Client: The target is Sm protein F from Fungi incertae sedis: MAGGIVAINPKPFLESNKGKALLVKLKWGQEYKGLLQSFDSYMNILLANAEEYMDGNSCGMLGEVLIRCNNVLYIREIDENLMEE

The starting antibody Fv is: VH: DVQLQESGPSLVKPSQTLSLTCSVTGDPRRSRALSWIRKFPGNRLEYMGYVTYRGRTNYNPSLKSRISITRDTSKNQYYLDLNSVTTEDTATYYCANRSLDYWGQGTLVTVSA VL: DIVLTQSPATLSVTPGNSVSLSCRASQSIGILLHWYQQKSHESPRLLIKFADRLESGIPSRFSGSGSGTDFTLSINSVETEDFGMYFCQQLSTNPRTFGGGTKLEIK

Predicted complex (target, then binder):
Amino acid sequence: MAGGIVAINPKPFLESNKGKALLVKLKWGQEYKGLLQSFDSYMNILLANAEEYMDGNSCGMLGEVLIRCNNVLYIREIDENLMEE
Amino acid sequence: DVQLQESGPSLVKPSQTLSLTCSVTGDPRRSRALSWIRKFPGNRLEYMGYVTYRGRTNYNPSLKSRISITRDTSKNQYYLDLNSVTTEDTATYYCANRSLDYWGQGTLVTVSA
Amino acid sequence: DIVLTQSPATLSVTPGNSVSLSCRASQSIGILLHWYQQKSHESPRLLIKFADRLESGIPSRFSGSGSGTDFTLSINSVETEDFGMYFCQQLSTNPRTFGGGTKLEIK
């Protein structure tokens, strides 16, 4: 597996990664990198300290970002220290 | 493991620029984004800001435009410049990785006439 | 900026007894809080990540709890090497502010 996984059941992945830095890739090309603050029973994701990326380029810091699960292409854990790689 | 070491002058006069270097050895992947933190007399900690490997910065607004954090990736060194210092900038200065699980030993900088 | 208020400012304890240190955030930060120990003449040492996750190499007598705005660091059966400063830090909003600290000292 070359990168992150969008699992059939993402709840165990999200539970094990609360607080950690994640990359959330949307189906439409946006990426969000931030700390997993919480998620709900519908797997909507709240990121803290989040930054938006498009085509590898930062579009700015957003703070808290709520991401609807139906927009998500994939999620993977990232190392906060390596976010620009 | 990564090792971080601060260096620079221990005494700076008011109105001058405080300049420090953080030298990084070991696994550079864990230290590619680097933070500066300072501890004032009285044990108050202040997060000053960070710089990423690609040179993007995020600064504490309380330091306004006095702060500059830069890096030289070929030397694996990171730099702190704090302009127009006053005696209130007297503190122990630390560098640390962005996730703050690796810290340097700290260097005391005194600002005095 | 998010303000973290730590209480008490100083806590005197006889070794062998247990203590709890408080950190309160000015707004909800979820679980995005770390705890650090700093002994005299040392750099801060990370103890607890994300409110309750013990960092590798930290003795199990340390534990953390809380979410939202109220957080607690507990030390079960304090040992002489535990005396020093304890700081909380929030990671929810930049700048990643620290609390004012609690000094743990021998009674």

Consultant: All the structures and effects we discuss are model predictions, untested by experiment.

Client: Numbering each chain sequentially, what does light Asn94→Ser do?

Consultant: Predicted binding is much weaker. Light Asn94, in CDR-L3, hydrogen-bonds to target Asn49. The shorter serine may not reach that far, but the mutant cannot be placed reliably on the target, so the cause is uncertain.

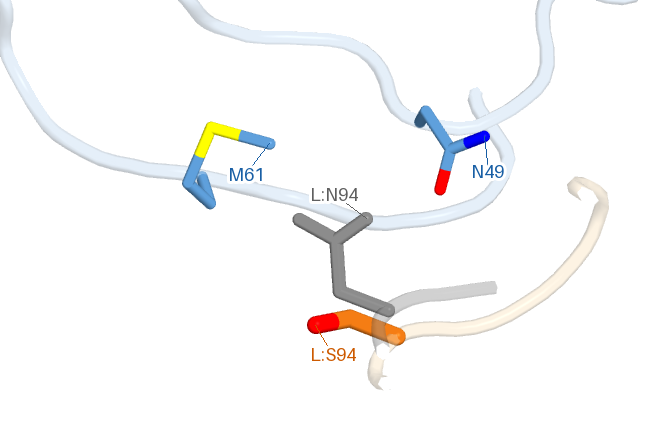
Light Asn94→Ser near target Asn49 and Met61, with the old side chain gray, the new one orange and target residues blue. The close-ups each come from a single predicted structure, whose polar contacts are dashed; the text counts only contacts that most of the models share.

Client: What about heavy Arg32→Tyr + light Arg53→Tyr?

Consultant: Predicted affinity is far lower. Heavy Arg32, in CDR-H1, rests against target Leu82 and Glu85 and forms a salt bridge with the latter. Light Arg53, in CDR-L2, hydrogen-bonds to the backbone of target Lys18, though it sits near the like charge of target Lys20. Where the tyrosines would settle is unclear.

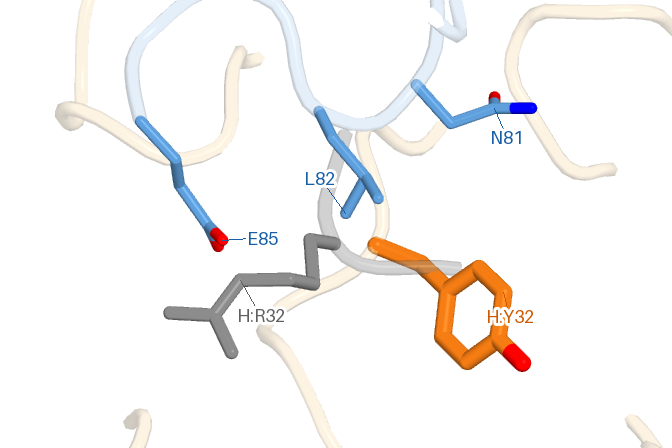
Heavy Arg32→Tyr, laid onto the earlier design's pose, with target Asn81, Leu82 and Glu85.

Client: And heavy Arg32→Tyr alone?

Consultant: It gives weaker predicted binding than the starting design, with no dependable bound structure. A rigid, neutral ring may suit the area around target Glu85 less than a flexible, positive side chain. The double mutant's larger drop suggests that light Tyr53 adds a cost there.

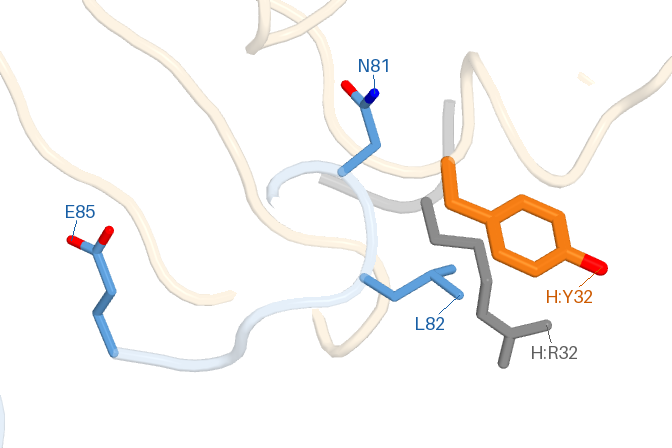
Heavy Arg32→Tyr beside target Asn81, Leu82 and Glu85.

Client: How does heavy Arg56→Leu fare?

Consultant: Predicted affinity is lower. This CDR-H2 arginine forms salt bridges with target Glu51 and Glu84 and a hydrogen bond with target Ser58. Leucine still touches target Glu84 but can make none of those polar links, which probably explains the loss. Elsewhere, heavy Arg29 loses contact with target Leu82, while light Arg53 gains a hydrogen bond to the backbone of target Ser16.

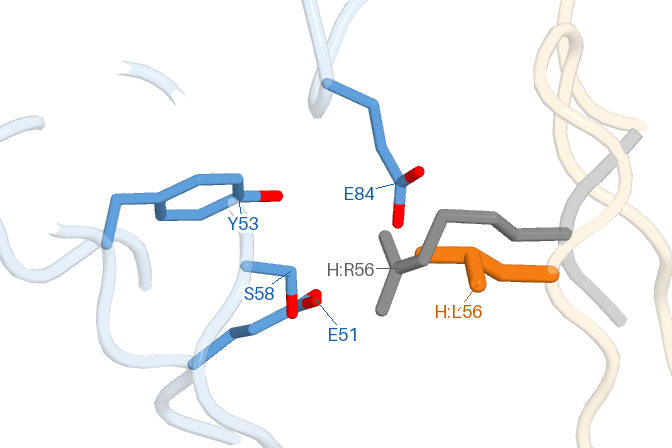
Heavy Arg56→Leu among target Glu51, Tyr53, Ser58 and Glu84.

Client: What happens with heavy Thr52→Ile + light Leu32→Asn?

Consultant: Binding is predicted to be much weaker. Heavy Thr52, in CDR-H2, hydrogen-bonds to target Glu84, and light Leu32, in CDR-L1, lies against target Gly19, Leu35 and Gln37. One mutation removes a hydroxyl and the other makes a hydrophobic contact polar. Either could hurt, and no trustworthy structure emerges to distinguish them.

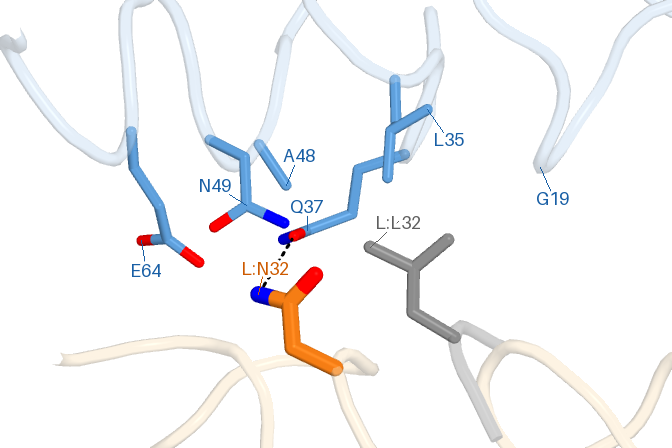
Light Leu32→Asn with target Gly19, Leu35, Gln37 and Asn49.

Client: And light Arg53→His + light Arg96→Lys?

Consultant: This pair has far lower predicted affinity. Light Arg96, in CDR-L3, forms a salt bridge with target Glu80; lysine keeps the charge but lacks arginine's broad hydrogen-bonding head. Histidine may fall short of the target backbone that light Arg53 reaches. Both ideas are tentative, since the mutant's placement is unresolved.

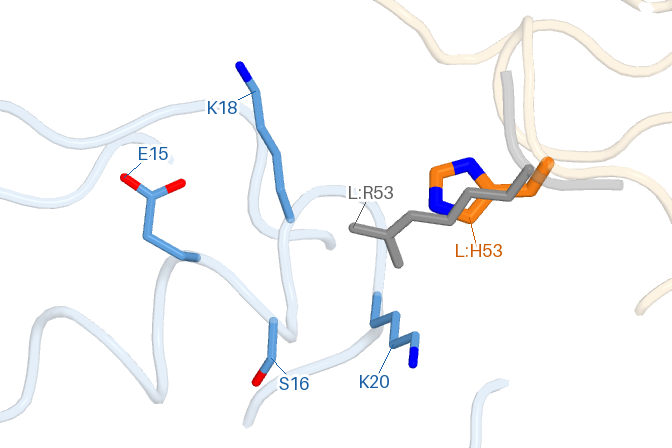
Light Arg53→His near target Glu15, Ser16, Lys18 and Lys20.

Client: What does heavy Arg30→Ala do?

Consultant: It weakens predicted binding and leaves the complex poorly defined. This CDR-H1 arginine only grazes target Asn81, so its contacts don't explain the result. It might support the loop's shape or attract the acidic surface from a distance.

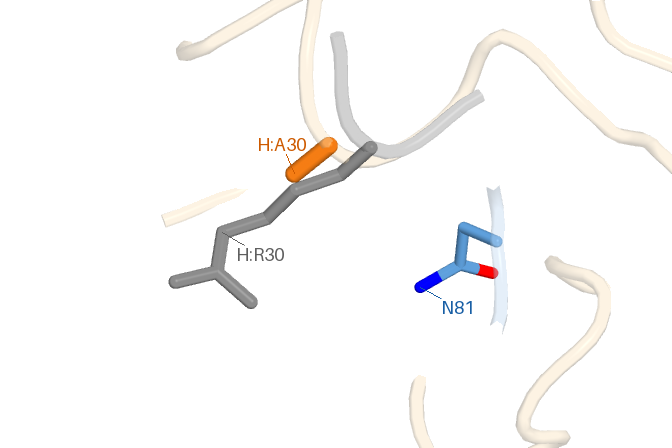
Heavy Arg30→Ala beside target Asn81.

Client: How about heavy Ser99→Thr?

Consultant: Predicted binding is stronger, and this mutant becomes the working design. In CDR-H3, threonine keeps serine's backbone and side-chain hydrogen bonds to target Asn81 and adds packing against target Glu80 and Asn81. Its extra methyl group seems to fill space without sacrificing the hydroxyl. Heavy Arg54 also gains a hydrogen bond to the backbone of target Gly56, and heavy Arg56 settles against target Ser58.

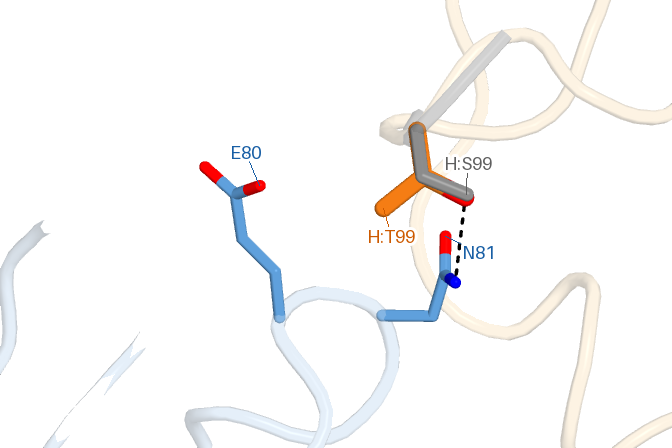
Heavy Ser99→Thr with target Glu80 and Asn81.

Client: On that background, what about heavy Arg98→Trp + light Ser92→Leu?

Consultant: Predicted affinity falls sharply. Heavy Arg98, in CDR-H3, lies against target Glu80 and pairs with its charge, while its backbone bonds to target Asn81. Light Ser92, in CDR-L3, shares a backbone-to-backbone hydrogen bond with target Asn49. Bulky, neutral tryptophan may fit poorly, but no convincing complex is available to show it.

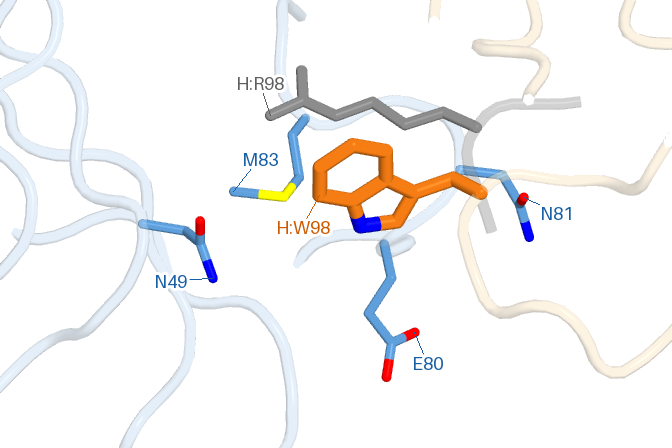
Heavy Arg98→Trp among target Asn49, Glu80, Asn81 and Met83.

Client: And heavy Arg98→Tyr + light Asn94→Arg?

Consultant: Predicted binding is much weaker than the working design's, with no clear binding arrangement. Again a ring replaces the arginine beside target Glu80. However, light Asn94, which bonds to target Asn49, is sensitive to mutation by itself, so the tyrosine cannot take all the blame.

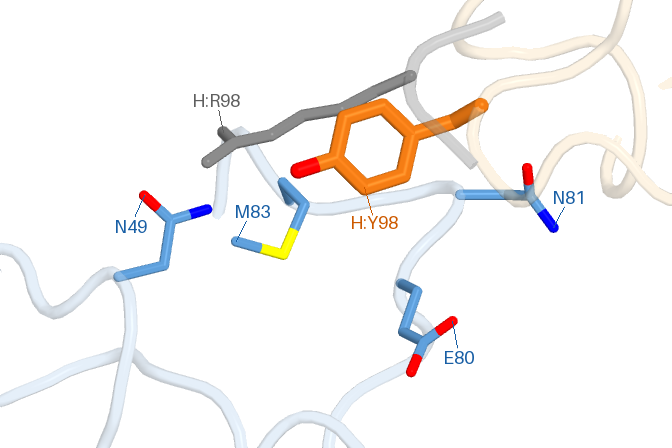
Heavy Arg98→Tyr among target Asn49, Glu80, Asn81 and Met83.

Client: What comes of heavy Arg54→Lys + light Ser92→Leu?

Consultant: Predicted affinity is about the same, so neither mutation is kept. In CDR-H2, lysine retains the packing and its own backbone's bond to target Glu84, but loses arginine's hydrogen bonds to target Asn57 and the backbones of target Gly56 and Glu84. Light Leu92 keeps a backbone bond to target Asn49 and adds contact with target Gln37.

Elsewhere, light Arg53 gains bonds to the target backbone and light Asn94 loses its bond to target Asn49, so gains and losses may cancel. Leucine's tolerance here points to heavy Trp98 as the likelier problem in the earlier pair.

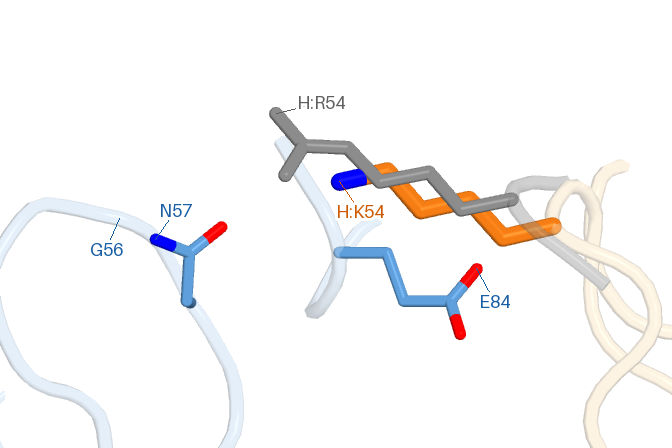
Heavy Arg54→Lys near target Gly56, Asn57 and Glu84.

Client: What about light Phe50→Gln + light Ser92→Lys?

Consultant: Together they raise predicted affinity, and both join the working design. Light Phe50, in CDR-L2, leans on target Gly19 and Lys20; glutamine stays against that glycine and hydrogen-bonds to its backbone. Light Lys92 trades the backbone bond with target Asn49 for packing and a salt bridge with target Glu64. Light Leu91 also meets target Leu35, while light Arg53 loses its bond to target Lys18. Better polar matching at either mutated site could explain the gain.

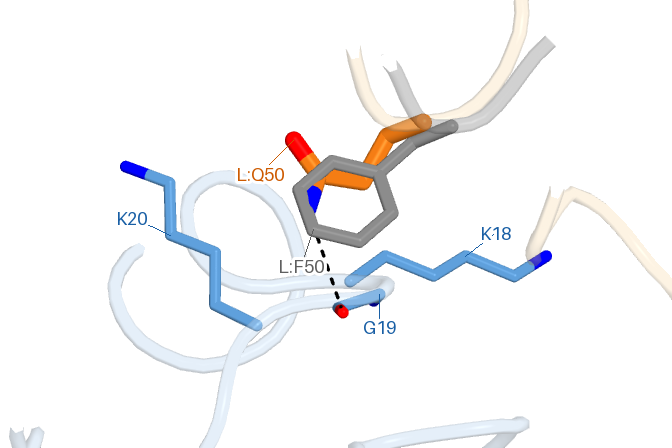
Light Phe50→Gln with target Lys18, Gly19 and Lys20.

Client: How does heavy Ala33→Glu + heavy Thr52→Ser compare?

Consultant: Its predicted binding is far weaker. Heavy Ala33, in CDR-H1, just brushes target Asn81, whereas glutamate brings a negative charge close to target Glu84. Repulsion is the likely problem, although heavy Ser52 also loses threonine's packing on that glutamate while keeping the hydrogen bond. Heavy Arg29 and Arg32 both lose their packing against target Leu82 as well.

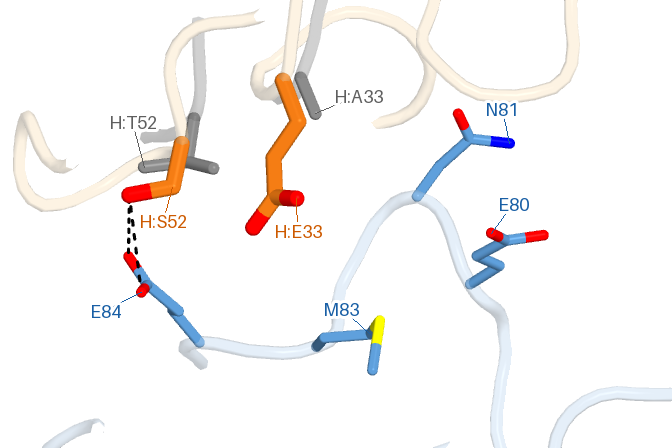
Heavy Ala33→Glu + heavy Thr52→Ser near target Glu80, Asn81, Met83 and Glu84.

Client: And heavy Arg32→Lys + heavy Ala33→Ile?

Consultant: Predicted affinity is higher, and the working design takes both. Isoleucine rests against target Asn81, which alanine hardly reaches. Lysine only skims the target, giving up arginine's packing and its salt bridge with target Glu85. Heavy Arg98 exchanges its salt bridge with target Glu80 for a hydrogen bond to target Asn49, and light Lys92 loses packing on target Glu64 but gains a backbone bond with that same asparagine. Filling space beside target Asn81 plausibly helps, though neither mutation is seen alone.

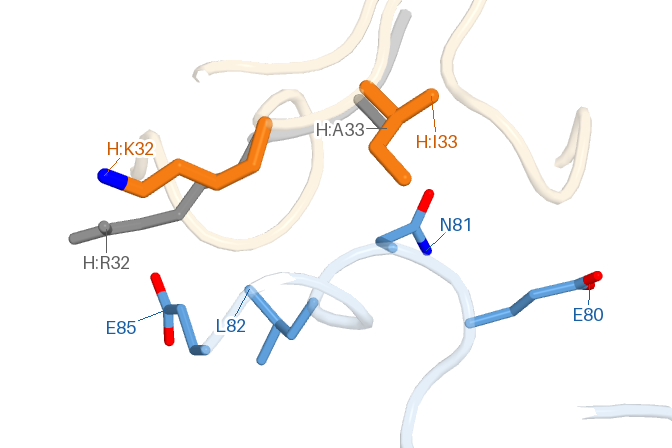
Heavy Arg32→Lys + heavy Ala33→Ile near target Glu80, Asn81, Leu82 and Glu85.

Client: What does heavy Asn97→Leu + light Arg96→Tyr do?

Consultant: It makes predicted binding much weaker. Heavy Asn97, in CDR-H3, sits against target Asn81, and light Arg96 has a hydrogen bond to target Asn49 and a salt bridge with target Glu80. Losing that charge pair may matter, as may putting leucine in a polar spot, but the mutant's structure is too uncertain to say.

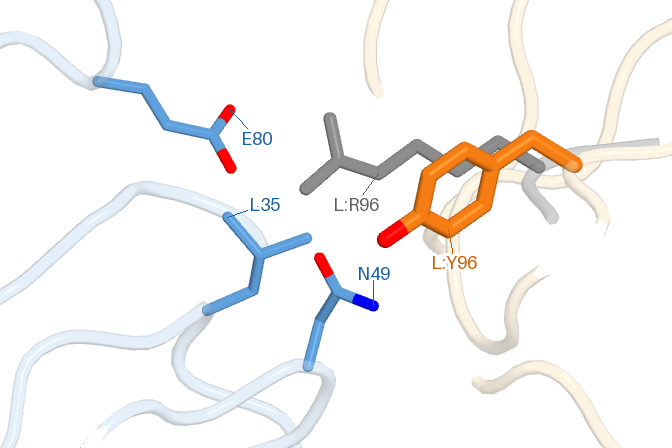
Light Arg96→Tyr, laid onto the earlier design's pose, with target Leu35, Asn49 and Glu80.

Client: Which design comes out best?

Consultant: The one carrying heavy Arg32→Lys + heavy Ala33→Ile + heavy Ser99→Thr + light Phe50→Gln + light Ser92→Lys. Its predicted binding is far stronger than the starting design's, and its interface is modelled with confidence.

Its sequence is: VH: DVQLQESGPSLVKPSQTLSLTCSVTGDPRRSKILSWIRKFPGNRLEYMGYVTYRGRTNYNPSLKSRISITRDTSKNQYYLDLNSVTTEDTATYYCANRTLDYWGQGTLVTVSA VL: DIVLTQSPATLSVTPGNSVSLSCRASQSIGILLHWYQQKSHESPRLLIKQADRLESGIPSRFSGSGSGTDFTLSINSVETEDFGMYFCQQLKTNPRTFGGGTKLEIK

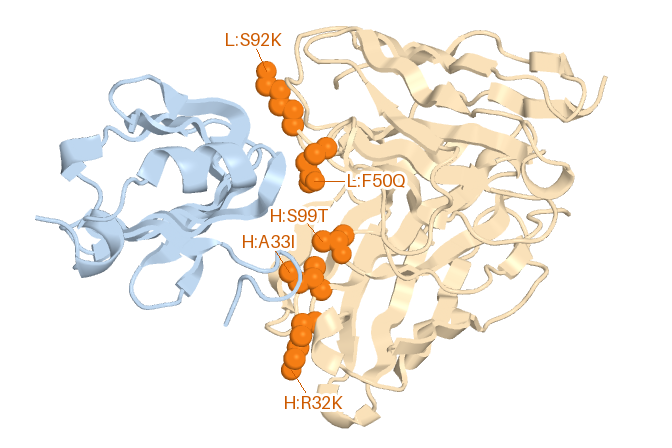
The final complex, with the target pale blue, the binder pale orange and side chains that differ from the start as orange spheres.

Client: So what does this target want from a binder?

Consultant: The predictions favor positive charges and hydrogen-bond donors facing its acidic residues: heavy Arg56 at target Glu51 and Glu84, heavy Thr52 at target Glu84, and heavy Arg98 and light Arg96 at target Glu80. Around target Asn81, they favor close packing that preserves hydrogen bonds, as heavy Thr99 shows most directly and heavy Ile33 suggests.

On the light chain, they favor hydrophobic Leu32 and Leu91 against target Leu35, polar Gln50 at target Gly19, and Asn94 at target Asn49. Lysine appears acceptable at heavy positions 32 and 54 and light position 92, though only paired mutations show this.

They argue against an acidic residue at heavy position 33, aromatic rings at heavy positions 32 and probably 98, serine at light position 94, and nonpolar replacements for heavy Arg30 or Arg56. Not every salt bridge needs saving, since predicted affinity can rise as some give way to packing and hydrogen bonds.